Editing a minibinder against an FHA domain-containing protein

The target is an FHA domain-containing protein from Plectus sambesii.

Target sequence: MLRRYTPFGLETLNLSAKVTTIGSSNCDLTIESDSLEPQHAVIEYNPVSRSFWMKDLGTSSGTIVNGQPLYGTMELKQGDQIKFGYGPEYIFEVAAQPLRDASASRRTLPPTASRLPSMNE

Starting binder: SISAEYIIYNMRRIIRNMAKAKTKKEARRLFRAFRAAVRELKKHKSPLARRARRELRREARRVYRRKIQ

Predicted structure:
């Protein structure tokens, strides 16, 4: 999932068990920001490696991970800081383990996906 | 941290895409994205960043005016 911590609360964006599209319109996750393109990024779940992989869809404003431009496809890891363009920062979090049993009471389905090719689209 | 060079590269791409825009809606979206990049570039204090910002804003406004009339 992607989380944004604000003074007014926590925004949580759940990732699909397969493919999640991110953008300003007609996407699985819609983010309102001047620098977001309609189709901005894709996050896919790889069930073999049990990991999420992200790529930017060739946007003019780019995608920033941990302060660096994203080139190609990247594996997301717990705590990764993500900006789509120059918009708000999201934190990648695996939906497990705030407490020993907390993951049992709340469940996000991991997306099922094959590995994305690393391409500039 | 995002470098000034990366922001400037993106600003030039936005201007090129705005010049190719087929609709006023697309041109307005791209101009908003350009203005967001200007705000980010303002965080860089170098003379190079200030000059690039000034020159690219002038070019972007010229291209935008032609698209929206």
């Amino acid at each position: 999932m992607l989380r944004r911590y604000t003074p007014f609360g926590l925004e949580t964006l759940n990732l699909s068990a397969k493919v999640t599209t991110i953008g300003s319109s007609n996407c699985d996750l819609t983010i309102e920001s001047d620098s977001l393109e309609p189709q901005h990024a894709v996050i896919e779940y790889n069930p073999v490696s049990r990991s999420f992989w992200m790529k930017d869809l060739g946007t003019s404003s780019g995608t920033i991970v941990n302060g660096q431009p994203l080139y190609g496809t990247m594996e997301l890891k717990q705590g990764d800081q993500i900006k789509f363009g120059y918009g708000p920062e999201y934190i990648f979090e695996v939906a497990a383990q705030p407490l020993r049993d907390a993951s049992a009471s709340r469940r996000t389905l991991p997306p099922t996906a094959s590995r994305l090719p690393s391409m500039n689209e | 941290s995002i470098s000034a060079e990366y922001i400037i590269y993106n600003m030039r791409r936005i201007i090129r895409n705005m010049a190719k825009a087929k609709t006023k809606k697309e041109a307005r979206r791209l101009f908003r994205a350009f203005r967001a990049a200007v705000r980010e570039l303002k965080k860089h204090k170098s003379p190079l960043a200030r000059r690039a910002r000034r020159e690219l804003r002038r070019e972007a406004r010229r291209v935008y005016r032609r698209k929206i009339q």

Every structure and every effect on binding described here is computed by a prediction model, not measured.

Round 1 makes the edits R13M/N17D in the binder's first helix, and computed binding goes far down. In the starting design, Arg13 hydrogen-bonds to the backbone of the target's Gly58 and Thr59, and Asn17 to the target's Ser60. The variant has no reliable placement on the target. Methionine and aspartate both lack side-chain hydrogen-bond donors, which may explain the loss, though the edits' effects cannot be separated.

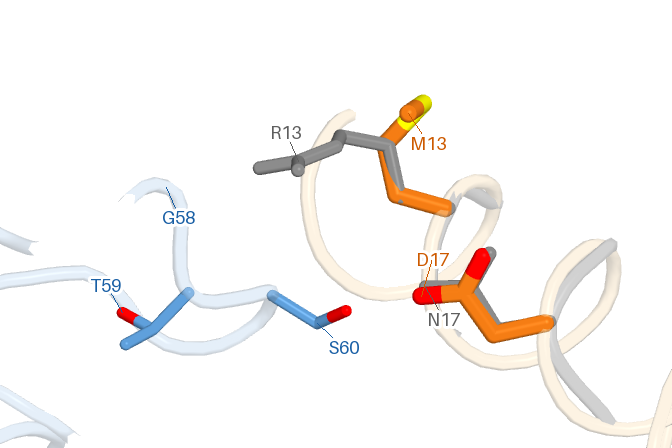
R13M/N17D laid onto the earlier pose near target Gly58, Thr59 and Ser60, with old side chains gray, new ones orange and target residues blue. The close-ups each come from a single predicted structure, whose polar contacts are dashed; a bond that most other predictions lack is treated as absent in the text.

Round 2 tries E40Q in the second helix, and the variant scores below the starting design. Binder Glu40 packs against the target's loop residue Tyr86, whereas with glutamine the binding pose becomes uncertain. The two side chains are nearly the same shape, so the negative charge may matter, although no salt bridge is seen.

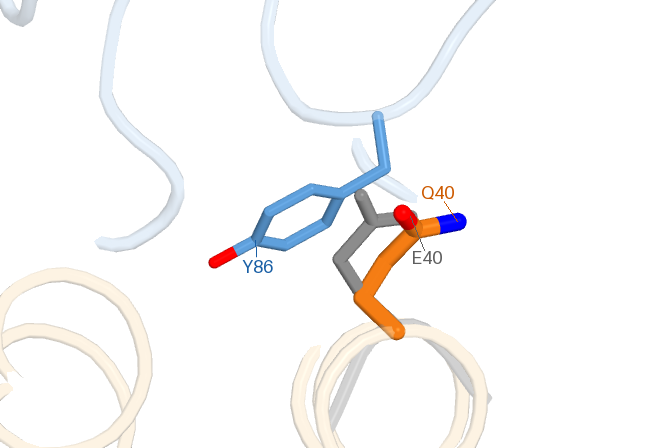
E40Q beside target Tyr86.

Round 3 combines N10S/A37R/E40Y and is predicted to bind far worse. Binder Asn10, in the first helix, packs on the target's Ser60 and Ser61 and hydrogen-bonds to their backbone and to Tyr86. Binder Ala37 and Glu40 both rest against that tyrosine. No dependable pose remains. Serine may be too short to bridge these partners, and the two larger residues may crowd the ring.

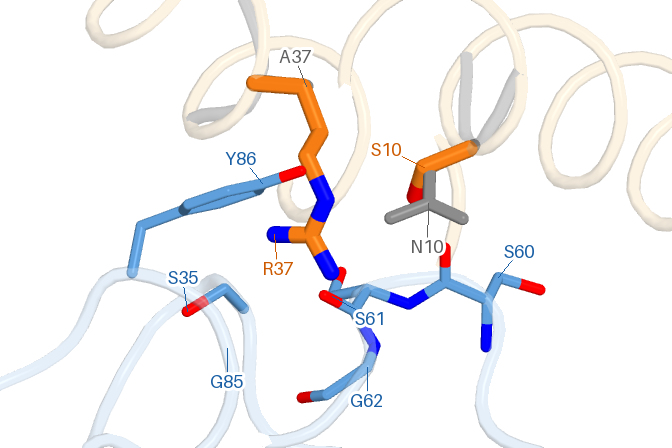
N10S and A37R laid onto the earlier pose near target Ser35, Ser60, Ser61 and Tyr86.

In round 4, N10L alone sharply decreases predicted affinity. The complex can no longer be modelled with confidence. Leucine is close to asparagine in size, but its side chain cannot hydrogen-bond to the target's Ser60, Ser61 or Tyr86. This suggests that filling the space is not enough and that the amide's polar links help hold the binder in place.

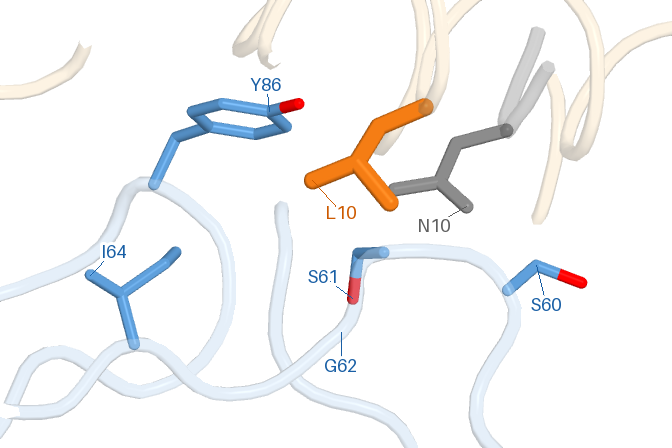
N10L among target Ser60, Ser61, Gly62, Ile64 and Tyr86.

Round 5 makes I7L in the first helix, and computed binding goes up. Binder Ile7 only grazes the target's Tyr86, while Leu7 packs against it. Leucine branches farther from the backbone, which probably brings its methyl groups closer to the ring. The binder's Tyr6 also gains a hydrogen bond to the target's Ser61 backbone, and its Arg29 gains packing on the target's Glu37. This variant becomes the running best.

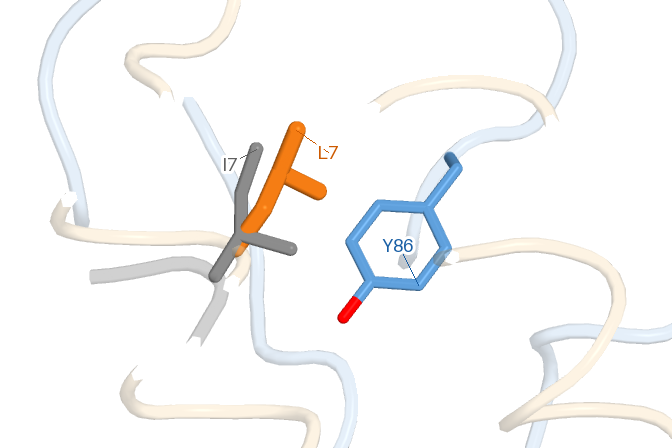
I7L beside target Tyr86.

With I2W, round 6 is far inferior to the running best by the score. Binder Ile2 lies in a loop at the start of the chain, where it packs on the target's strand residue Ile64 and on Tyr86. Tryptophan leaves the binder without a convincing pose, perhaps because its broad, rigid ring does not fit the space that isoleucine occupies.

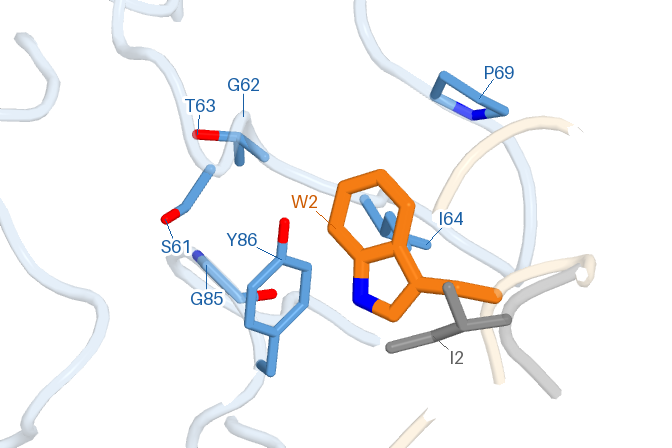
I2W laid onto the earlier pose near target Ile64, Pro69 and Tyr86.

Round 7 tests I68L in the third helix, and predicted affinity is essentially unchanged. Neither isoleucine nor leucine makes lasting contact with the target here, so swapping one for the other presumably leaves the interface little to respond to. The running best keeps Ile68.

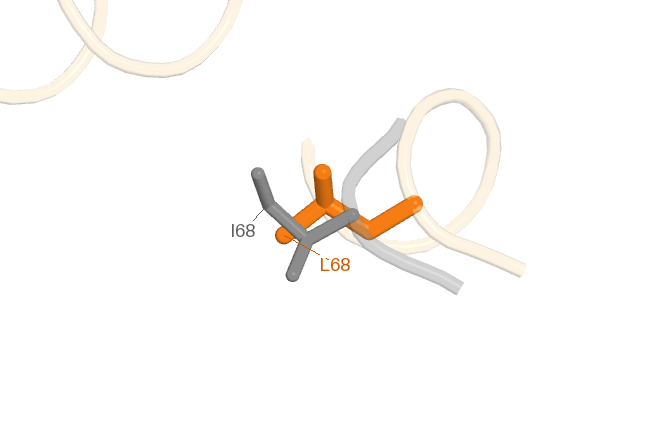
I68L, with no target residue close enough to be drawn.

Round 8 pairs I14M/L30Y, and predicted affinity increases. In the first helix, Ile14 only brushes the target's Ser60, Ser61 and Tyr86, whereas the longer, more flexible Met14 packs against them. In the second, Leu30 has no stable target contact, and Tyr30 lightly touches the target's Glu37 and Ser60. Binder Arg29 loses its packing on Glu37. Closer filling of the interface is a plausible cause, but neither edit is tested alone. Both are carried forward.

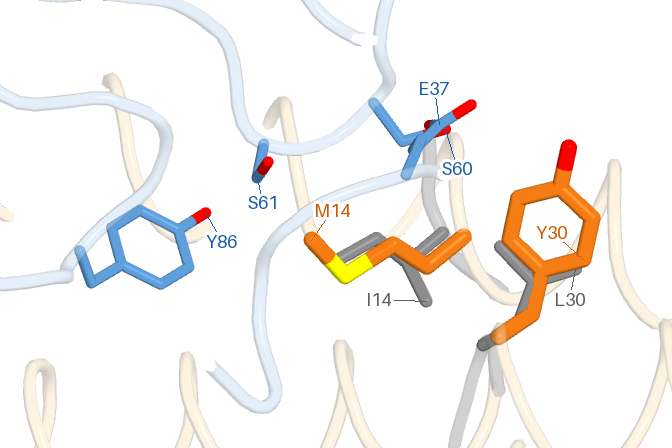
I14M/L30Y near target Glu37, Ser60, Ser61 and Tyr86.

Round 9, N10I/A33N, scores far below the running best. Isoleucine removes the amide that hydrogen-bonds to the target's Ser61 backbone and Tyr86. Asparagine enlarges Ala33, a second-helix residue that skims the target's Asp34, Ser35 and Tyr86. The variant's placement is unreliable. Given round 4, losing Asn10 could be enough to explain this, so little is learned about Asn33.

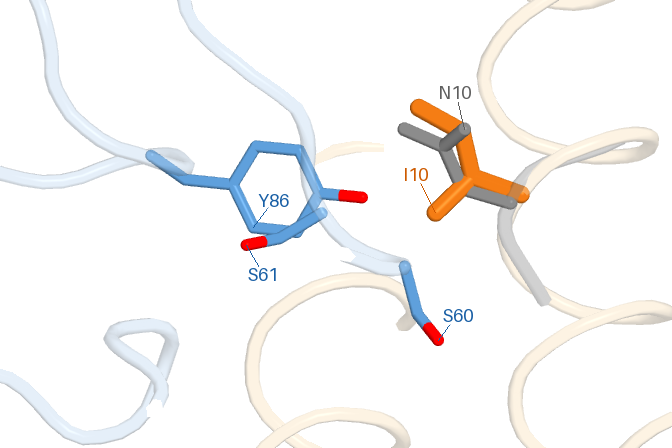
N10I laid onto the earlier pose near target Ser60, Ser61 and Tyr86.

Round 10 introduces E40L, and computed binding goes down steeply. Glu40's packing on the target's Tyr86 gives way to an uncertain pose. A hydrophobic residue might seem a natural partner for an aromatic ring, but together with E40Q this result suggests that glutamate supplies something beyond packing. The contacts do not show what.

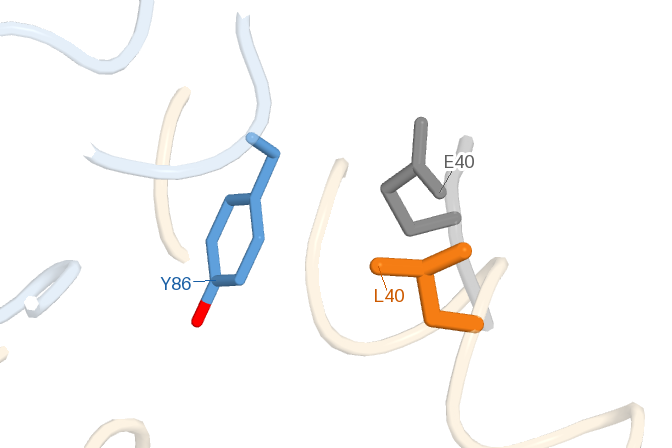
E40L beside target Tyr86.

The edit in round 11 is A33P, which is predicted to bind worse. Pro33 packs on the target's Ser35, which alanine only skims, and binder Ala36 now packs there too. However, binder Arg13 loses its hydrogen bond to the target's Gly58 backbone and its packing on Ser60, and binder Arg29 leaves the target's Pro38. Proline is bulkier than alanine and strains helices, so it may shift the binder at the expense of other contacts.

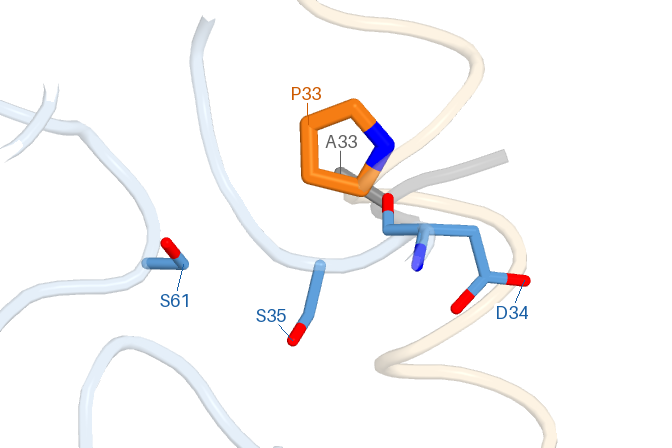
A33P near target Asp34, Ser35 and Ser61.

Round 12 makes Y9E/A36V/R57L and is superior by the score. In the second helix, Val36 packs on the target's Asp34, Ser35 and Tyr86, which the smaller Ala36 hardly reaches. In the first, Glu9 grazes the target's Tyr71, where Tyr9 has no steady contact. Position 57, in the third helix, stays off the interface. The gain comes even though binder Arg13 loses its hydrogen bonds to the target's Gly58 and Thr59 backbone, and binder Arg39 its salt bridge to Asp34. Valine's fuller packing may contribute, but it is not isolated. All three edits join the running best.

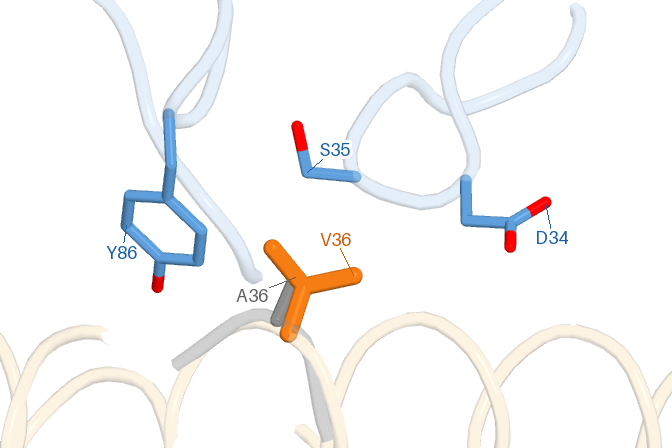
A36V near target Asp34, Ser35 and Tyr86.

For A33L/E40I in round 13, predicted affinity decreases. Leu33 packs on the target's Ser35, Glu37 and Ser61, and Ile40 still packs on Tyr86. Meanwhile, binder Arg32 loses its packing and salt bridge with the target's Asp34, and binder Val36 comes away from Ser35. As in round 11, a larger residue at position 33 may gain contacts by displacing others, though losing Glu40 could also account for the drop.

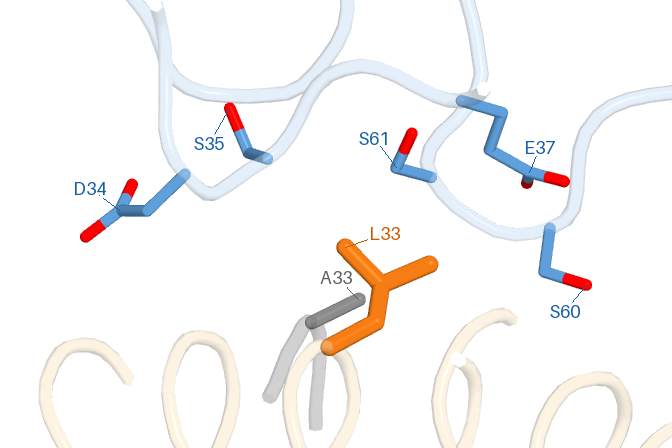
A33L near target Asp34, Ser35, Glu37, Ser60 and Ser61.

Round 14 brings together Y6F/N10M/A37D, and the variant is predicted to bind much worse. Binder Tyr6, in the first helix, packs on the target's Ile64 and Pro69 and hydrogen-bonds to the Ser61 backbone. Phenylalanine lacks its hydroxyl, methionine lacks Asn10's amide, and aspartate puts a charge where Ala37 meets the target's Tyr86. No trustworthy pose emerges, and any of these changes could contribute.

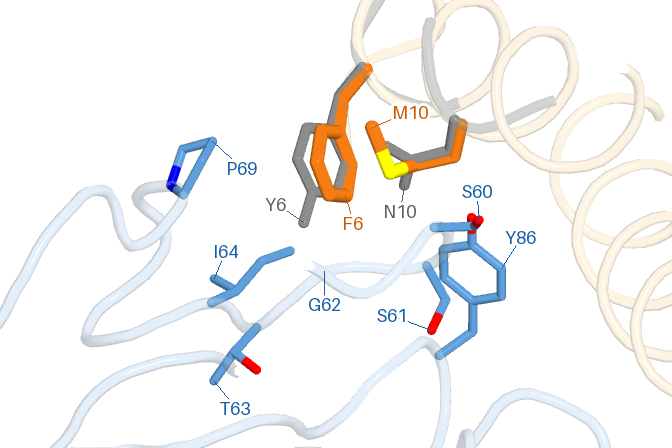
Y6F and N10M laid onto the earlier pose near target Ser60, Ser61, Ile64, Pro69 and Tyr86.

In round 15, R29H scores below the running best. Arg29, in the binder's second helix, packs on the target's Pro38, while the shorter histidine packs on Glu37 instead. Arginine's reach may matter, as may its positive charge near an acidic loop.

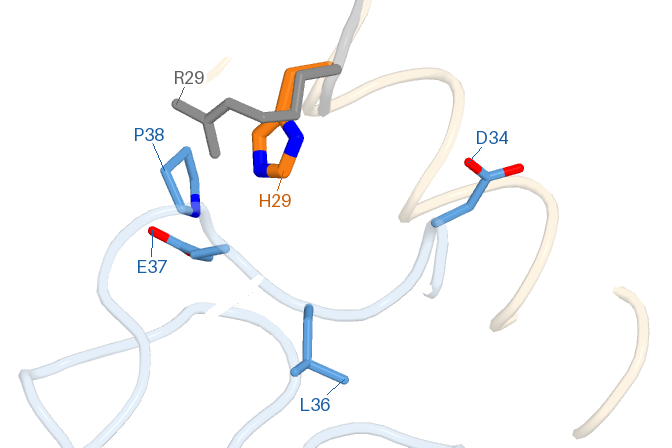
R29H near target Asp34, Leu36, Glu37 and Pro38.

Round 16 tries V36M, and computed binding stays about level. Methionine packs on the target's Asp34, Ser35 and Tyr86 just as valine does, and binder Arg13 regains its hydrogen bond to the target's Thr59 backbone. The site seems to accept either hydrophobic side chain, with no benefit from extra length. Val36 stays.

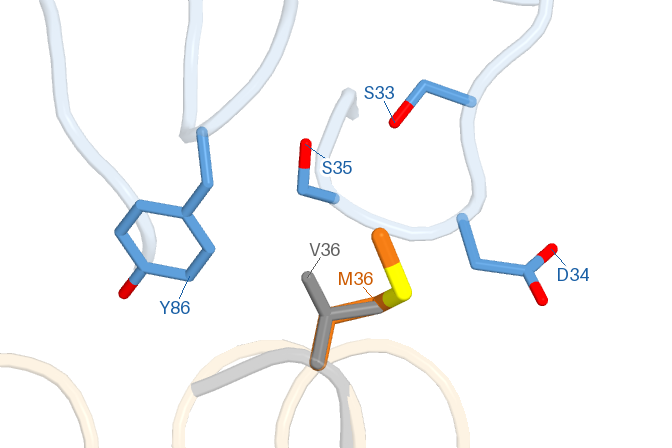
V36M near target Ser33, Asp34, Ser35 and Tyr86.

Round 17 makes I2E/N10T/E40D, and predicted affinity decreases greatly. The binder's Ile2, Asn10 and Glu40 all contact the target's Tyr86, and without them the pose is unresolved. Glutamate charges a hydrophobic contact, threonine may not reach Asn10's partners, and aspartate keeps Glu40's charge on a shorter arm. Their separate effects are unknown.

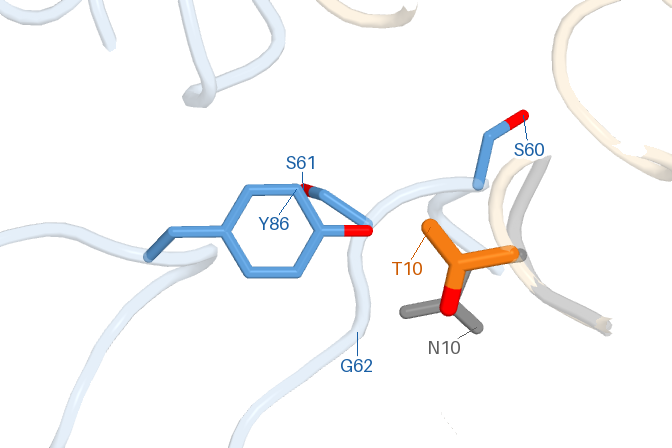
N10T laid onto the earlier pose near target Ser60, Ser61, Gly62 and Tyr86.

The best design overall comes from round 12 and carries I7L/Y9E/I14M/L30Y/A36V/R57L. It is predicted to bind far better than the starting design, with a confidently modelled interface.

Final binder: SISAEYLIENMRRMIRNMAKAKTKKEARRYFRAFRVAVRELKKHKSPLARRARRELLREARRVYRRKIQ

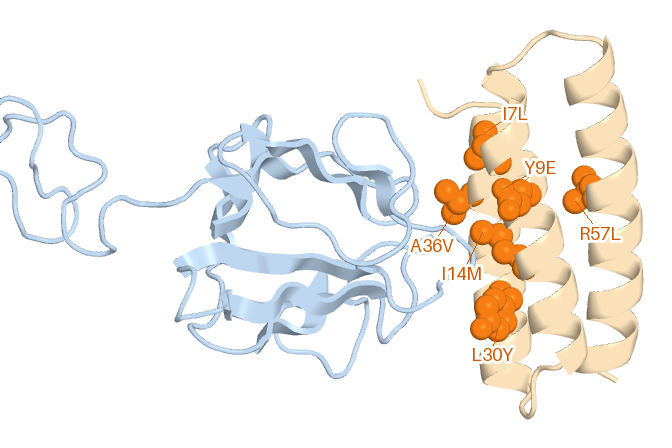
The whole final complex, with the target pale blue, the binder pale orange and side chains that differ from the start as orange spheres.

The predictions favor a binder that surrounds the target's Tyr86 and hydrogen-bonds to its Ser60–Ser61 loop. Binder Asn10 links these features, and every variant replacing it scores far lower. The binder's Tyr6, Arg13 and Asn17 add hydrogen bonds to the same loop, though they are only changed in combination with other edits.

Around Tyr86, the predictions favor aliphatic or similarly hydrophobic side chains of moderate size: the binder's Ile2, Leu7, Met14 and either valine or methionine at position 36, alongside the small Ala37. Of the gains here, only Leu7 is isolated. Position 40 fares best as glutamate, despite its contact with the ring. Along the target's acidic loop from Asp34 to Pro38, the favored design keeps binder Arg29 on Pro38, Arg32 paired with Asp34, and a small alanine at position 33.

The changes to avoid, by these predictions, are removing the amide at binder position 10, neutralizing position 40, placing tryptophan at 2 or histidine at 29, and enlarging position 33, where new contacts come with losses elsewhere.